Q: The target is a DUF2589 domain-containing protein: MPVLDPIKAALTDHLQTLIKKMTIGSGNTQASSRDGGSGNPLFSKSVEIQRVDERTLSMTALFDSQLTTEQSISEVVLHGDNPLDTPAFRATFMPITKNTSNEVRVDILMEVR

The starting nanobody, numbered sequentially along its chain, is: QVQLVESGGGLVQAGGSLRLSCAASGFTFSTHIMAWYRQAPGKQRELVAAIDVNGIPDYADFVKGRFTISRGNAKNTVYLQMNSLSVEDTAVYYCATVIKVRGDEYQFYWGQGTQVTVSS

Predicted complex (target, then binder):
Amino acid sequence: MPVLDPIKAALTDHLQTLIKKMTIGSGNTQASSRDGGSGNPLFSKSVEIQRVDERTLSMTALFDSQLTTEQSISEVVLHGDNPLDTPAFRATFMPITKNTSNEVRVDILMEVR
Amino acid sequence: QVQLVESGGGLVQAGGSLRLSCAASGFTFSTHIMAWYRQAPGKQRELVAAIDVNGIPDYADFVKGRFTISRGNAKNTVYLQMNSLSVEDTAVYYCATVIKVRGDEYQFYWGQGTQVTVSS
């Protein structure tokens, strides 16, 4: 049974109240034996949320702290206000390098279907 | 100069108990959330338990009442009492905290970990 439009809007409203922070970390971007690393959260920040339409959220965070050590960033999670909260959403990706010379911006578009 | 030092790990038979400790320094312990994570070989690091500044705990579902997190603010130490251990609890256990470093950005700090090995 398809989710009706008023219910999609209500679910989107609720999702917007649950998601407060984004955490980035290191880990294996692909399920395989070739890079057996596990997740390792490194930075957490408040997410900026824009309501794109009644069922779509745009979520953005810019990680611009300066590090003395180069870090490999390969995962992102969305969660509540506590940086230690259980993830509501997690994605992994090909590693990118964060160091003192760059910033990492993560943009997530989330649509309730 | 944030330091987190875990201790209390070791080898224990299934059904047994261990108590982990994490001594903290280099920040104001009483105003920061503390947590225990674990990582088994080939697996993602996962939250086990967290304790807020008021001493209110939160546990991962797999704990199922077997573990208790507590904090001694006078000793700058967080504890994990682990009971009814099974082979699936074998992992390196890490103490963690998060500290605001810039604006609304937090950085995670980790101890070096203590090995817990549960034999059948």
């Amino acid at each position: 049974m398809p989710v009706l439009d008023p219910i999609k809007a209500a679910l989107t409203d609720h999702l917007q109240t649950l998601i407060k922070k984004m955490t980035i970390g290191s880990g294996n971007t692909q399920a395989s034996s070739r890079d057996g690393g596990s997740g390792n959260p490194l930075f957490s920040k408040s997410v900026e949320i824009q309501r794109v339409d009644e069922r779509t959220l745009s979520m953005t965070a810019l990680f611009d702290s300066q590090l003395t050590t180069e870090q490999s960033i390969s995962e992102v999670v969305l969660h509540g206000d506590n940086p230690l909260d259980t993830p509501a959403f997690r994605a992994t990706f090909m590693p990118i390098t964060k160091n003192t010379s760059n910033e990492v911006r993560v943009d997530i578009l989330m649509e309730v279907r | 100069q944030v330091q987190l030092v875990e201790s209390g790990g070791g080898l224990v038979q299934a059904g047994g108990s261990l108590r982990l400790s994490c001594a903290a320094s280099g920040f104001t312990f009483s105003t920061h959330i503390m947590a225990w994570y674990r990582q088994a070989p080939g697996k993602q690091r996962e939250l086990v338990a967290a304790i807020d500044v008021n001493g209110i705990p939160d546990y991962a579902d797999f704990v199922k009442g077997r573990f208790t997190i507590s904090r001694g603010n006078a000793k700058n130490t967080v504890y994990l009492q682990m009971n009814s251990l099974s082979v699936e609890d074998t992992a390196v256990y890490y103490c963690a905290t998060v500290i605001k470093v810039r604006g609304d950005e937090y950085q995670f700090y980790w101890g070096q970990g203590t090995q817990v090995t549960v034999s059948s």

A: Every structure and binding outcome here is a prediction, with no measured affinity behind it.

Q: What does D104W do in the binder's CDR3?

A: It is expected to hurt badly. Asp104 rests against the target's Lys45 and hydrogen-bonds to Ser46. Tryptophan may be too bulky for this polar spot, but the mutant cannot be placed reliably on the target, so its contacts are unknown.

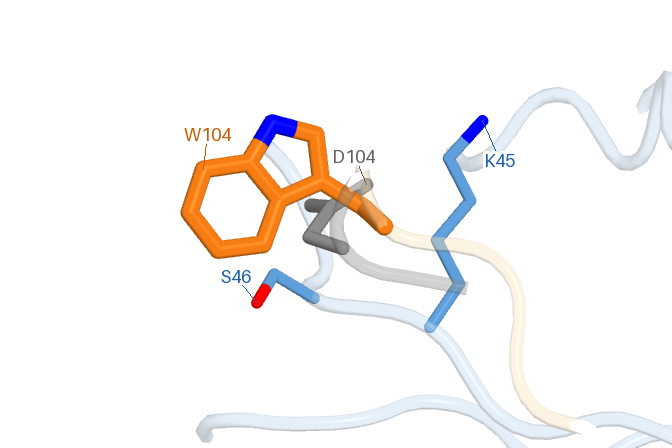
D104W is overlaid on the earlier pose, with the old side chain gray, the new one orange and the target's Lys45 and Ser46 blue. Throughout, dashed lines are the polar contacts of just the one model drawn; the text counts only contacts that most of the models share.

Q: What about D104E with F108W, also in CDR3?

A: This pair is expected to hurt. Phe108 nestles among the target's Thr23, Pro41, Leu42, Phe43 and Leu84. A larger ring might crowd them, but with no dependable pose, its effect cannot be separated from that of lengthening the acid.

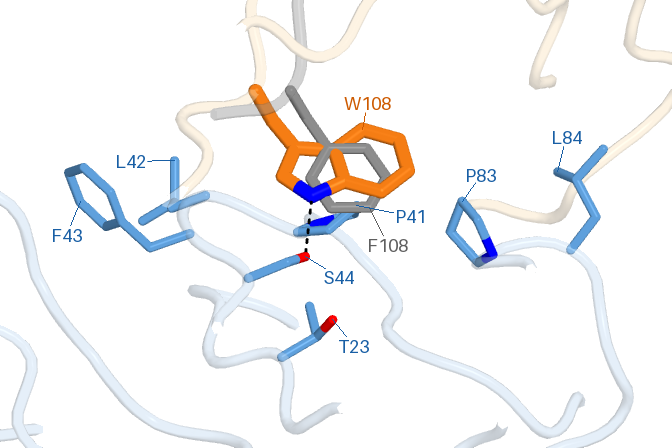
F108W is shown among the target's Thr23, Pro41, Phe43 and Leu84.

Q: And Q107V with F108M?

A: They should hurt considerably. The binder gives up the glutamine touching the target's Phe43 and the aromatic ring next door. No trustworthy pose emerges, and either loss could be responsible.

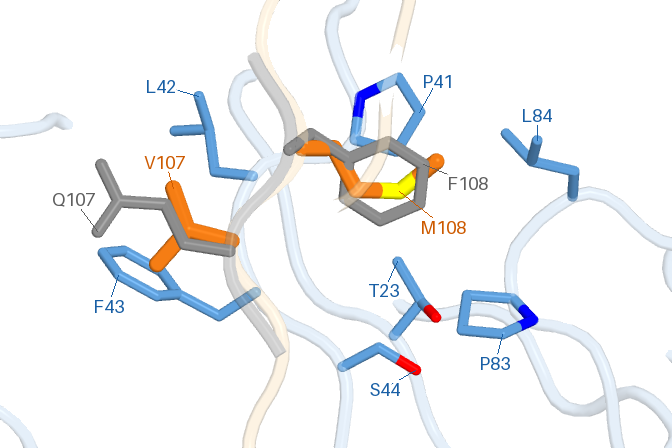
Q107V and F108M appear near the target's Pro41, Leu42 and Phe43.

Q: How about I33P in CDR1 with E105L in CDR3?

A: These are expected to help, and both enter the working design. Glu105 hydrogen-bonds to the target's Asp64 backbone and Ser65, but puts two negative charges close together. Leucine instead lies against the target's Phe43, Lys45, Phe63 and Leu67, plausibly a better match for that largely hydrophobic patch. Pro33 keeps contact with the target's Leu84 and adds Asn82, so it may share the credit.

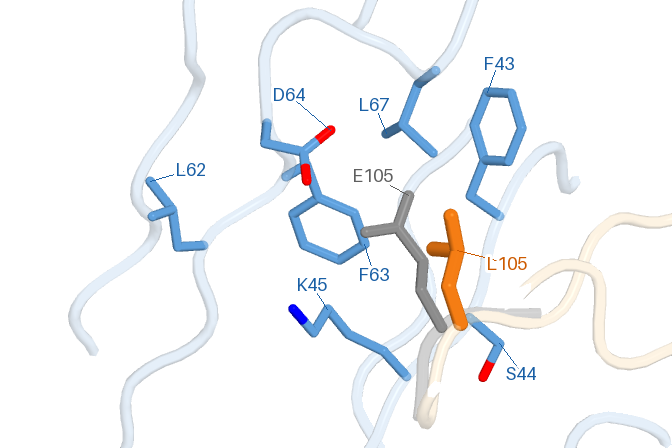
E105L is shown with the target's Phe43, Phe63, Asp64 and Leu67.

Q: What happens with P33E and Y106E?

A: Little difference is expected, so neither is kept. Glu106 forms a salt bridge with the target's Lys21. Glu33 hydrogen-bonds to the target's Asn82 but approaches its Asp85, while the binder's Asp58 loses a hydrogen bond to target Thr86. Gains and costs may cancel.

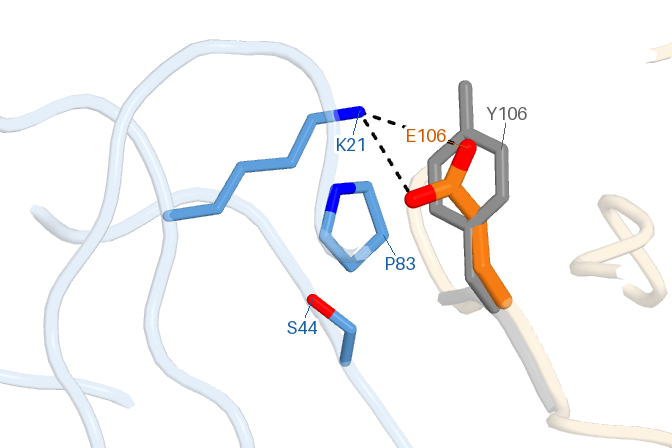
Y106E appears beside the target's Lys21, Ser44 and Pro83.

Q: And Y106E alone?

A: It is expected to help and joins the working design. Where tyrosine simply leans on the target's Lys21, glutamate pairs with its charge, preserving the backbone hydrogen bond to target Ser44. This suggests that P33E offsets the benefit in the double mutant.

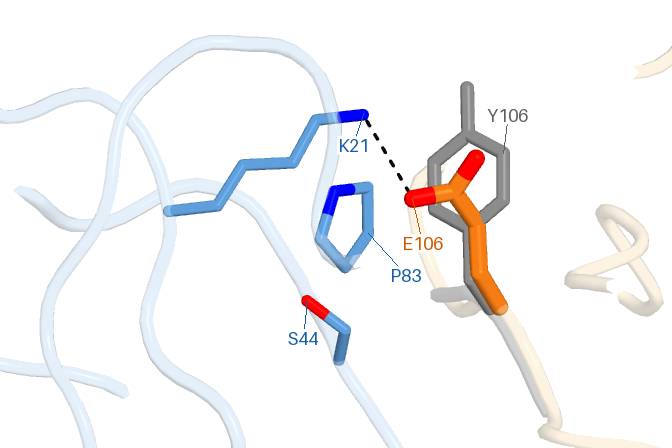
Y106E alone is shown with the target's Lys21 and Ser44.

Q: What of A50L in CDR2 with F108M?

A: That mutant is expected to hurt binding. Met108 keeps the backbone bond to the target's Leu42 but loses Thr23 and Phe43, perhaps filling the site less well than a ring. Leu50 adds contact with target Asp85, and the binder's Asp58 lets go of target Thr86, so the blame is uncertain.

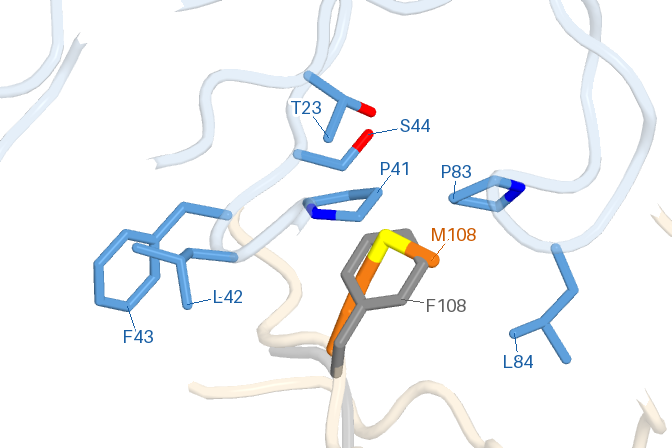
F108M is drawn among the target's Thr23, Leu42, Phe43 and Leu84.

Q: How do D58Y and E106R fare?

A: They should hurt. Arg106 replaces the salt bridge with a positive charge beside the target's Lys21, a likely source of repulsion. Tyr58 still hydrogen-bonds to the target's Thr86, though no longer to its backbone, and may also contribute.

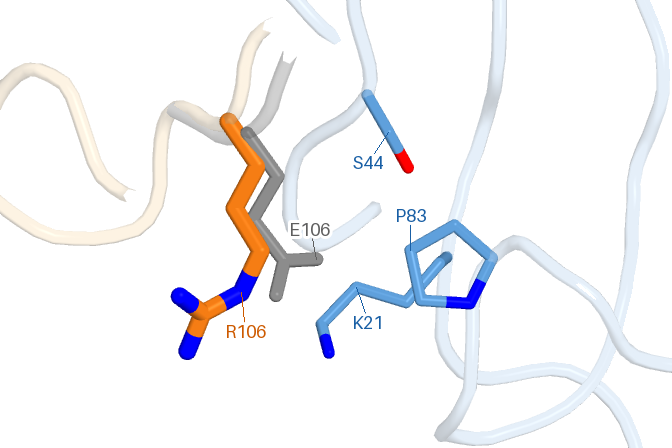
E106R appears with the target's Lys21, Ser44 and Pro83.

Q: What does L105K do?

A: It is expected to hurt severely. Lysine gains a salt bridge with the target's Asp64 and still touches Phe43, but abandons Phe63 and Leu67. The charge pair apparently cannot repay the lost hydrophobic contact.

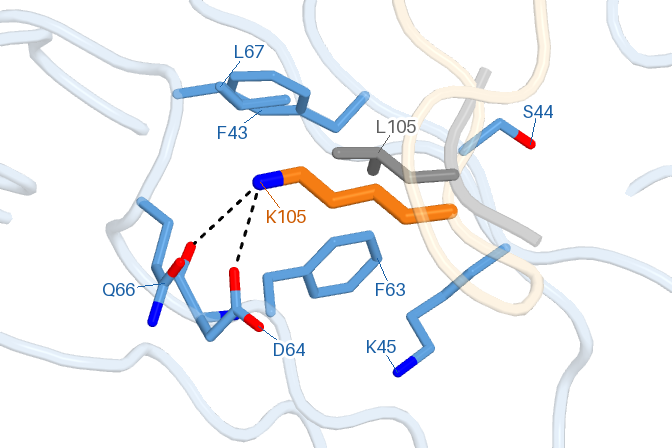
L105K is shown near the target's Phe43, Phe63, Asp64 and Leu67.

Q: And P33D with D58N?

A: The predicted effect is neutral, and the working design stands. Asp33 trades proline's packing for a hydrogen bond to the target's Asn82. Asn58 removes a negative charge near the target's Asp85 but forfeits hydrogen bonds to Thr86. These exchanges may roughly balance.

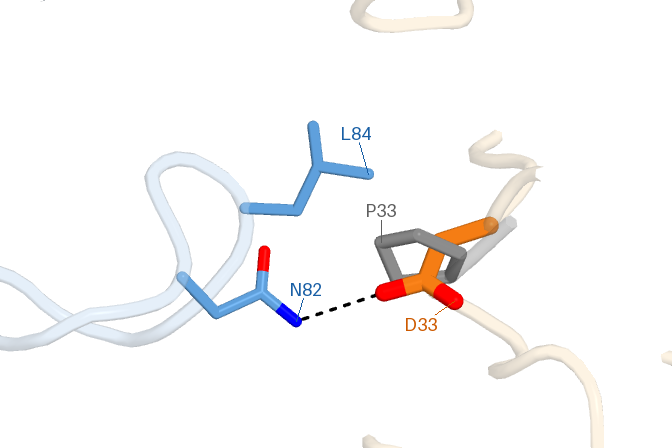
P33D is drawn beside the target's Asn82 and Leu84.

Q: What about T97L and V98M in CDR3?

A: Together they are expected to hurt. Val98 sits against the target's Pro83 and Leu84, while Thr97 grazes the latter. Neither replacement holds a steady contact, the binder shifts, and its Pro33 and Ala35 leave target Leu84. The larger side chains may not fit.

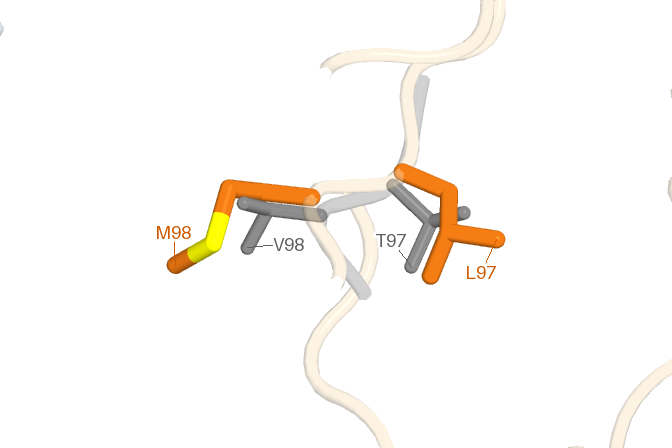
T97L and V98M are shown with the old binder overlaid on the new pose, with no target residue close enough to draw.

Q: What if L105E restores the original glutamate?

A: That should hurt. Hydrogen bonds to the target's Asp64 backbone and Ser65 return, but so does the like charge near Asp64, and contact with Leu67 disappears. This isolates a predicted benefit of leucine, probably its uncharged, hydrophobic character.

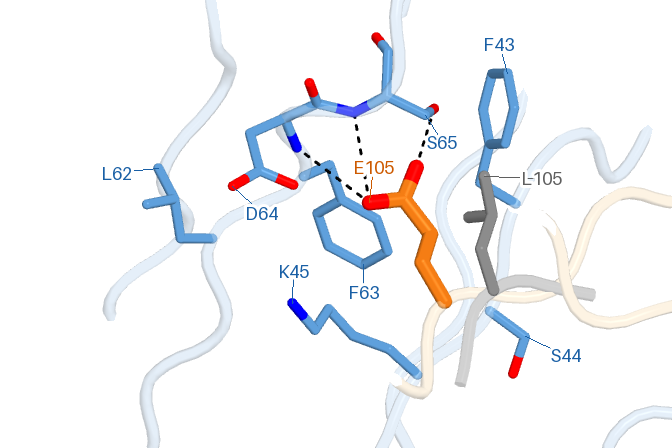
L105E appears among the target's Phe43, Phe63, Asp64 and Ser65.

Q: How about Y59W with R102Y?

A: Predicted binding hardly moves, and neither is adopted. Binder position 59 only brushes the target's Thr86 with either ring. Tyr102 replaces arginine's salt bridge to target Asp64 with hydrogen bonds to that residue and the Leu67 backbone, plus contact with Gln66, possibly an even trade.

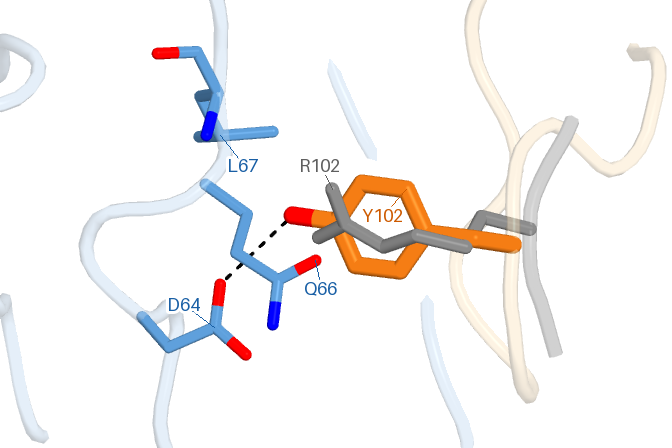
R102Y is shown with the target's Asp64, Gln66 and Leu67.

Q: And D58H with T97V?

A: They are expected to neither help nor hurt, so the working design stays. His58 gives up hydrogen bonds to the target's Thr86, perhaps compensated by less repulsion from Asp85. Val97 loses only a marginal contact with target Leu84.

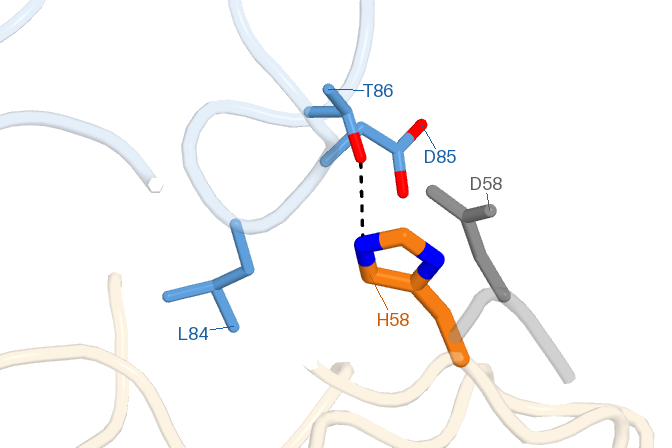
D58H appears near the target's Leu84, Asp85 and Thr86.

Q: What comes of R102T with E106H?

A: This combination is expected to hurt. Thr102 loses the salt bridge to the target's Asp64, and His106 loses the one to Lys21, although its backbone bond to Ser44 survives. The missing charge pairs are the likely cost.

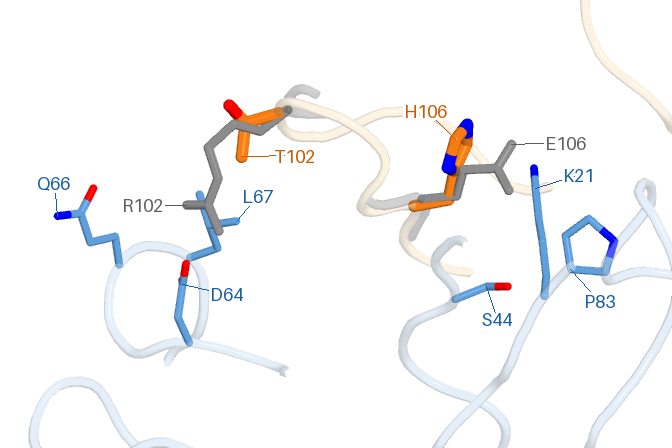
R102T and E106H are drawn with the target's Lys21, Ser44 and Asp64.

Q: What about L105K with Q107W?

A: Expect them to hurt greatly. Both original residues touch the target's Phe43, and the mutant has no reliable placement. L105K is already very damaging alone, so little can be concluded about tryptophan.

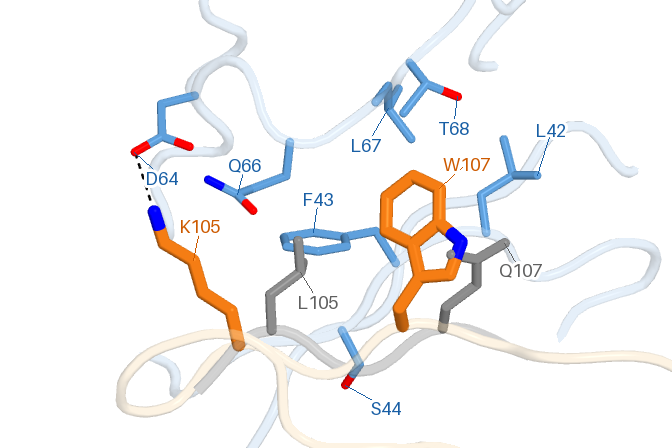
L105K and Q107W appear near the target's Phe43, Asp64 and Leu67.

Q: And D58N with Q107K?

A: These should help, and the working design takes both. Asn58 sheds the charge beside the target's Asp85 along with the hydrogen bonds to Thr86, while Lys107 touches target Phe43 as glutamine does. Reduced repulsion may contribute, but other mutants removing that charge show no gain, so the contacts do not fully explain this result.

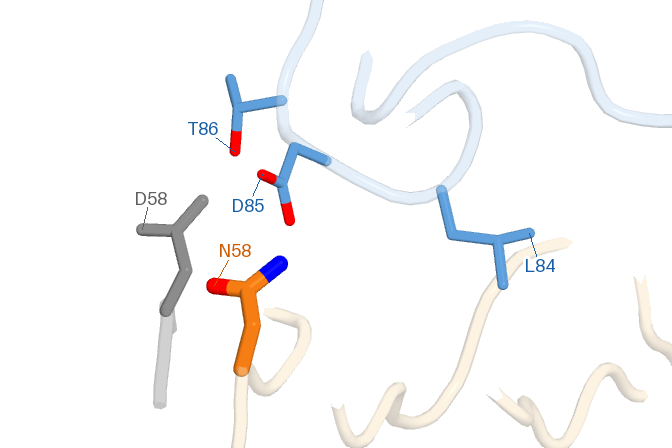
D58N is shown beside the target's Leu84, Asp85 and Thr86.

Q: How do R102Y and D104H fare?

A: They are expected to hurt. In the working design, Arg102 pairs with the target's Asp64, and Asp104 with its Lys45. Both replacements make only glancing contact. R102Y appears earlier in a neutral mutant, which casts suspicion on D104H without isolating it.

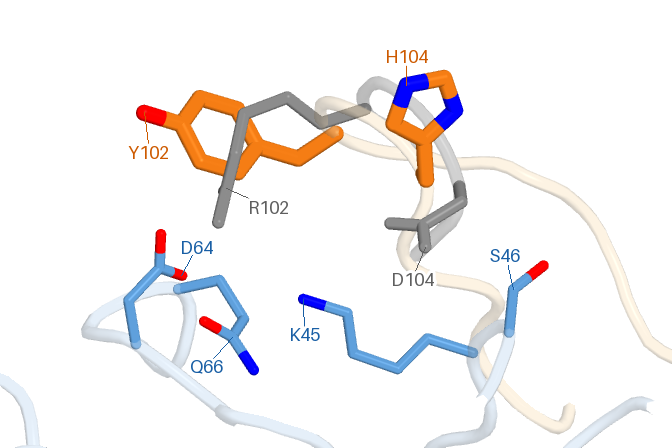
R102Y and D104H appear with the target's Lys45, Ser46, Asp64 and Gln66.

Q: What about R102N with F108I?

A: This mutant is expected to hurt binding sharply. Asn102 hydrogen-bonds to the target's Gln66 but loses the Asp64 salt bridge. Ile108 no longer reaches the target's Thr23 or Pro83, suggesting that it covers less of the site than phenylalanine. Both losses may matter.

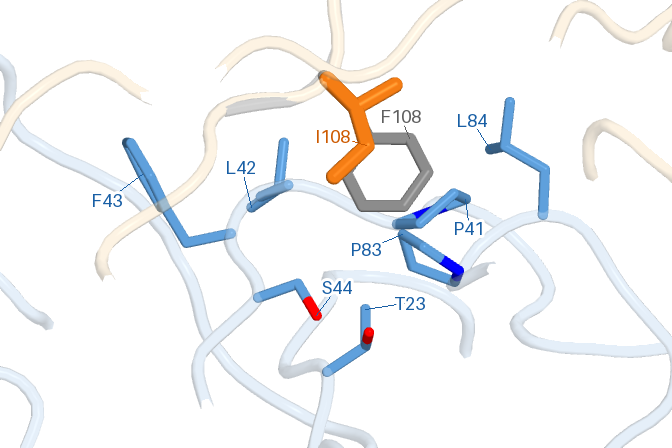
F108I is drawn among the target's Thr23, Phe43, Pro83 and Leu84.

Q: Which design comes out best overall?

A: The one carrying I33P, D58N, E105L, Y106E and Q107K. Together these are expected to help greatly over the start, though the modelled interface is only moderately certain. Its sequence is: QVQLVESGGGLVQAGGSLRLSCAASGFTFSTHPMAWYRQAPGKQRELVAAIDVNGIPNYADFVKGRFTISRGNAKNTVYLQMNSLSVEDTAVYYCATVIKVRGDLEKFYWGQGTQVTVSS

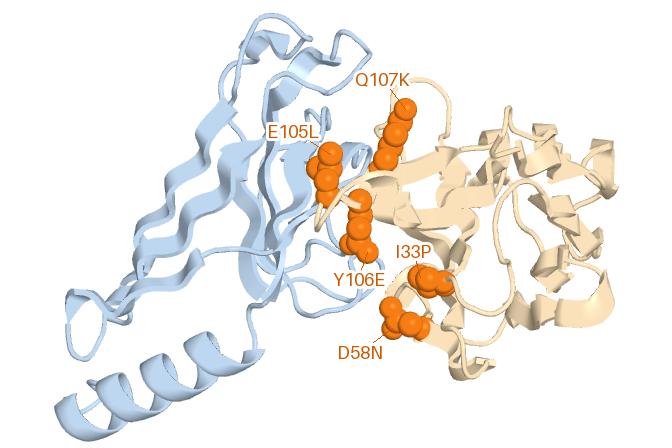
The final complex shows the target in pale blue, the binder in pale orange and the changed side chains as orange spheres.

Q: What does this target want from a binder?

A: The predictions favor a CDR3 that runs along a target strand, with binder positions 106 and 108 making backbone hydrogen bonds to the target's Ser44 and Leu42. They prefer leucine at 105 against the target's Phe43, Phe63 and Leu67, and glutamate at 106 opposite its Lys21. Phenylalanine looks best at 108, though its replacements all come with other changes.

Around this core, they favor keeping Asp104 by the target's Lys45, and a partner for its Asp64 at binder position 102, such as arginine. The binder's compact Pro33, Ala35 and Val98, along with Tyr37, cover the target's Leu84, and its Asn58 and Lys107 are favored as a pair.

The clearest things to avoid are a charge at 105 and tryptophan at 104. Double mutants also argue against a positive charge at 106 and extra bulk at 97 and 98. A new salt bridge appears most useful when the neighboring hydrophobic contacts survive.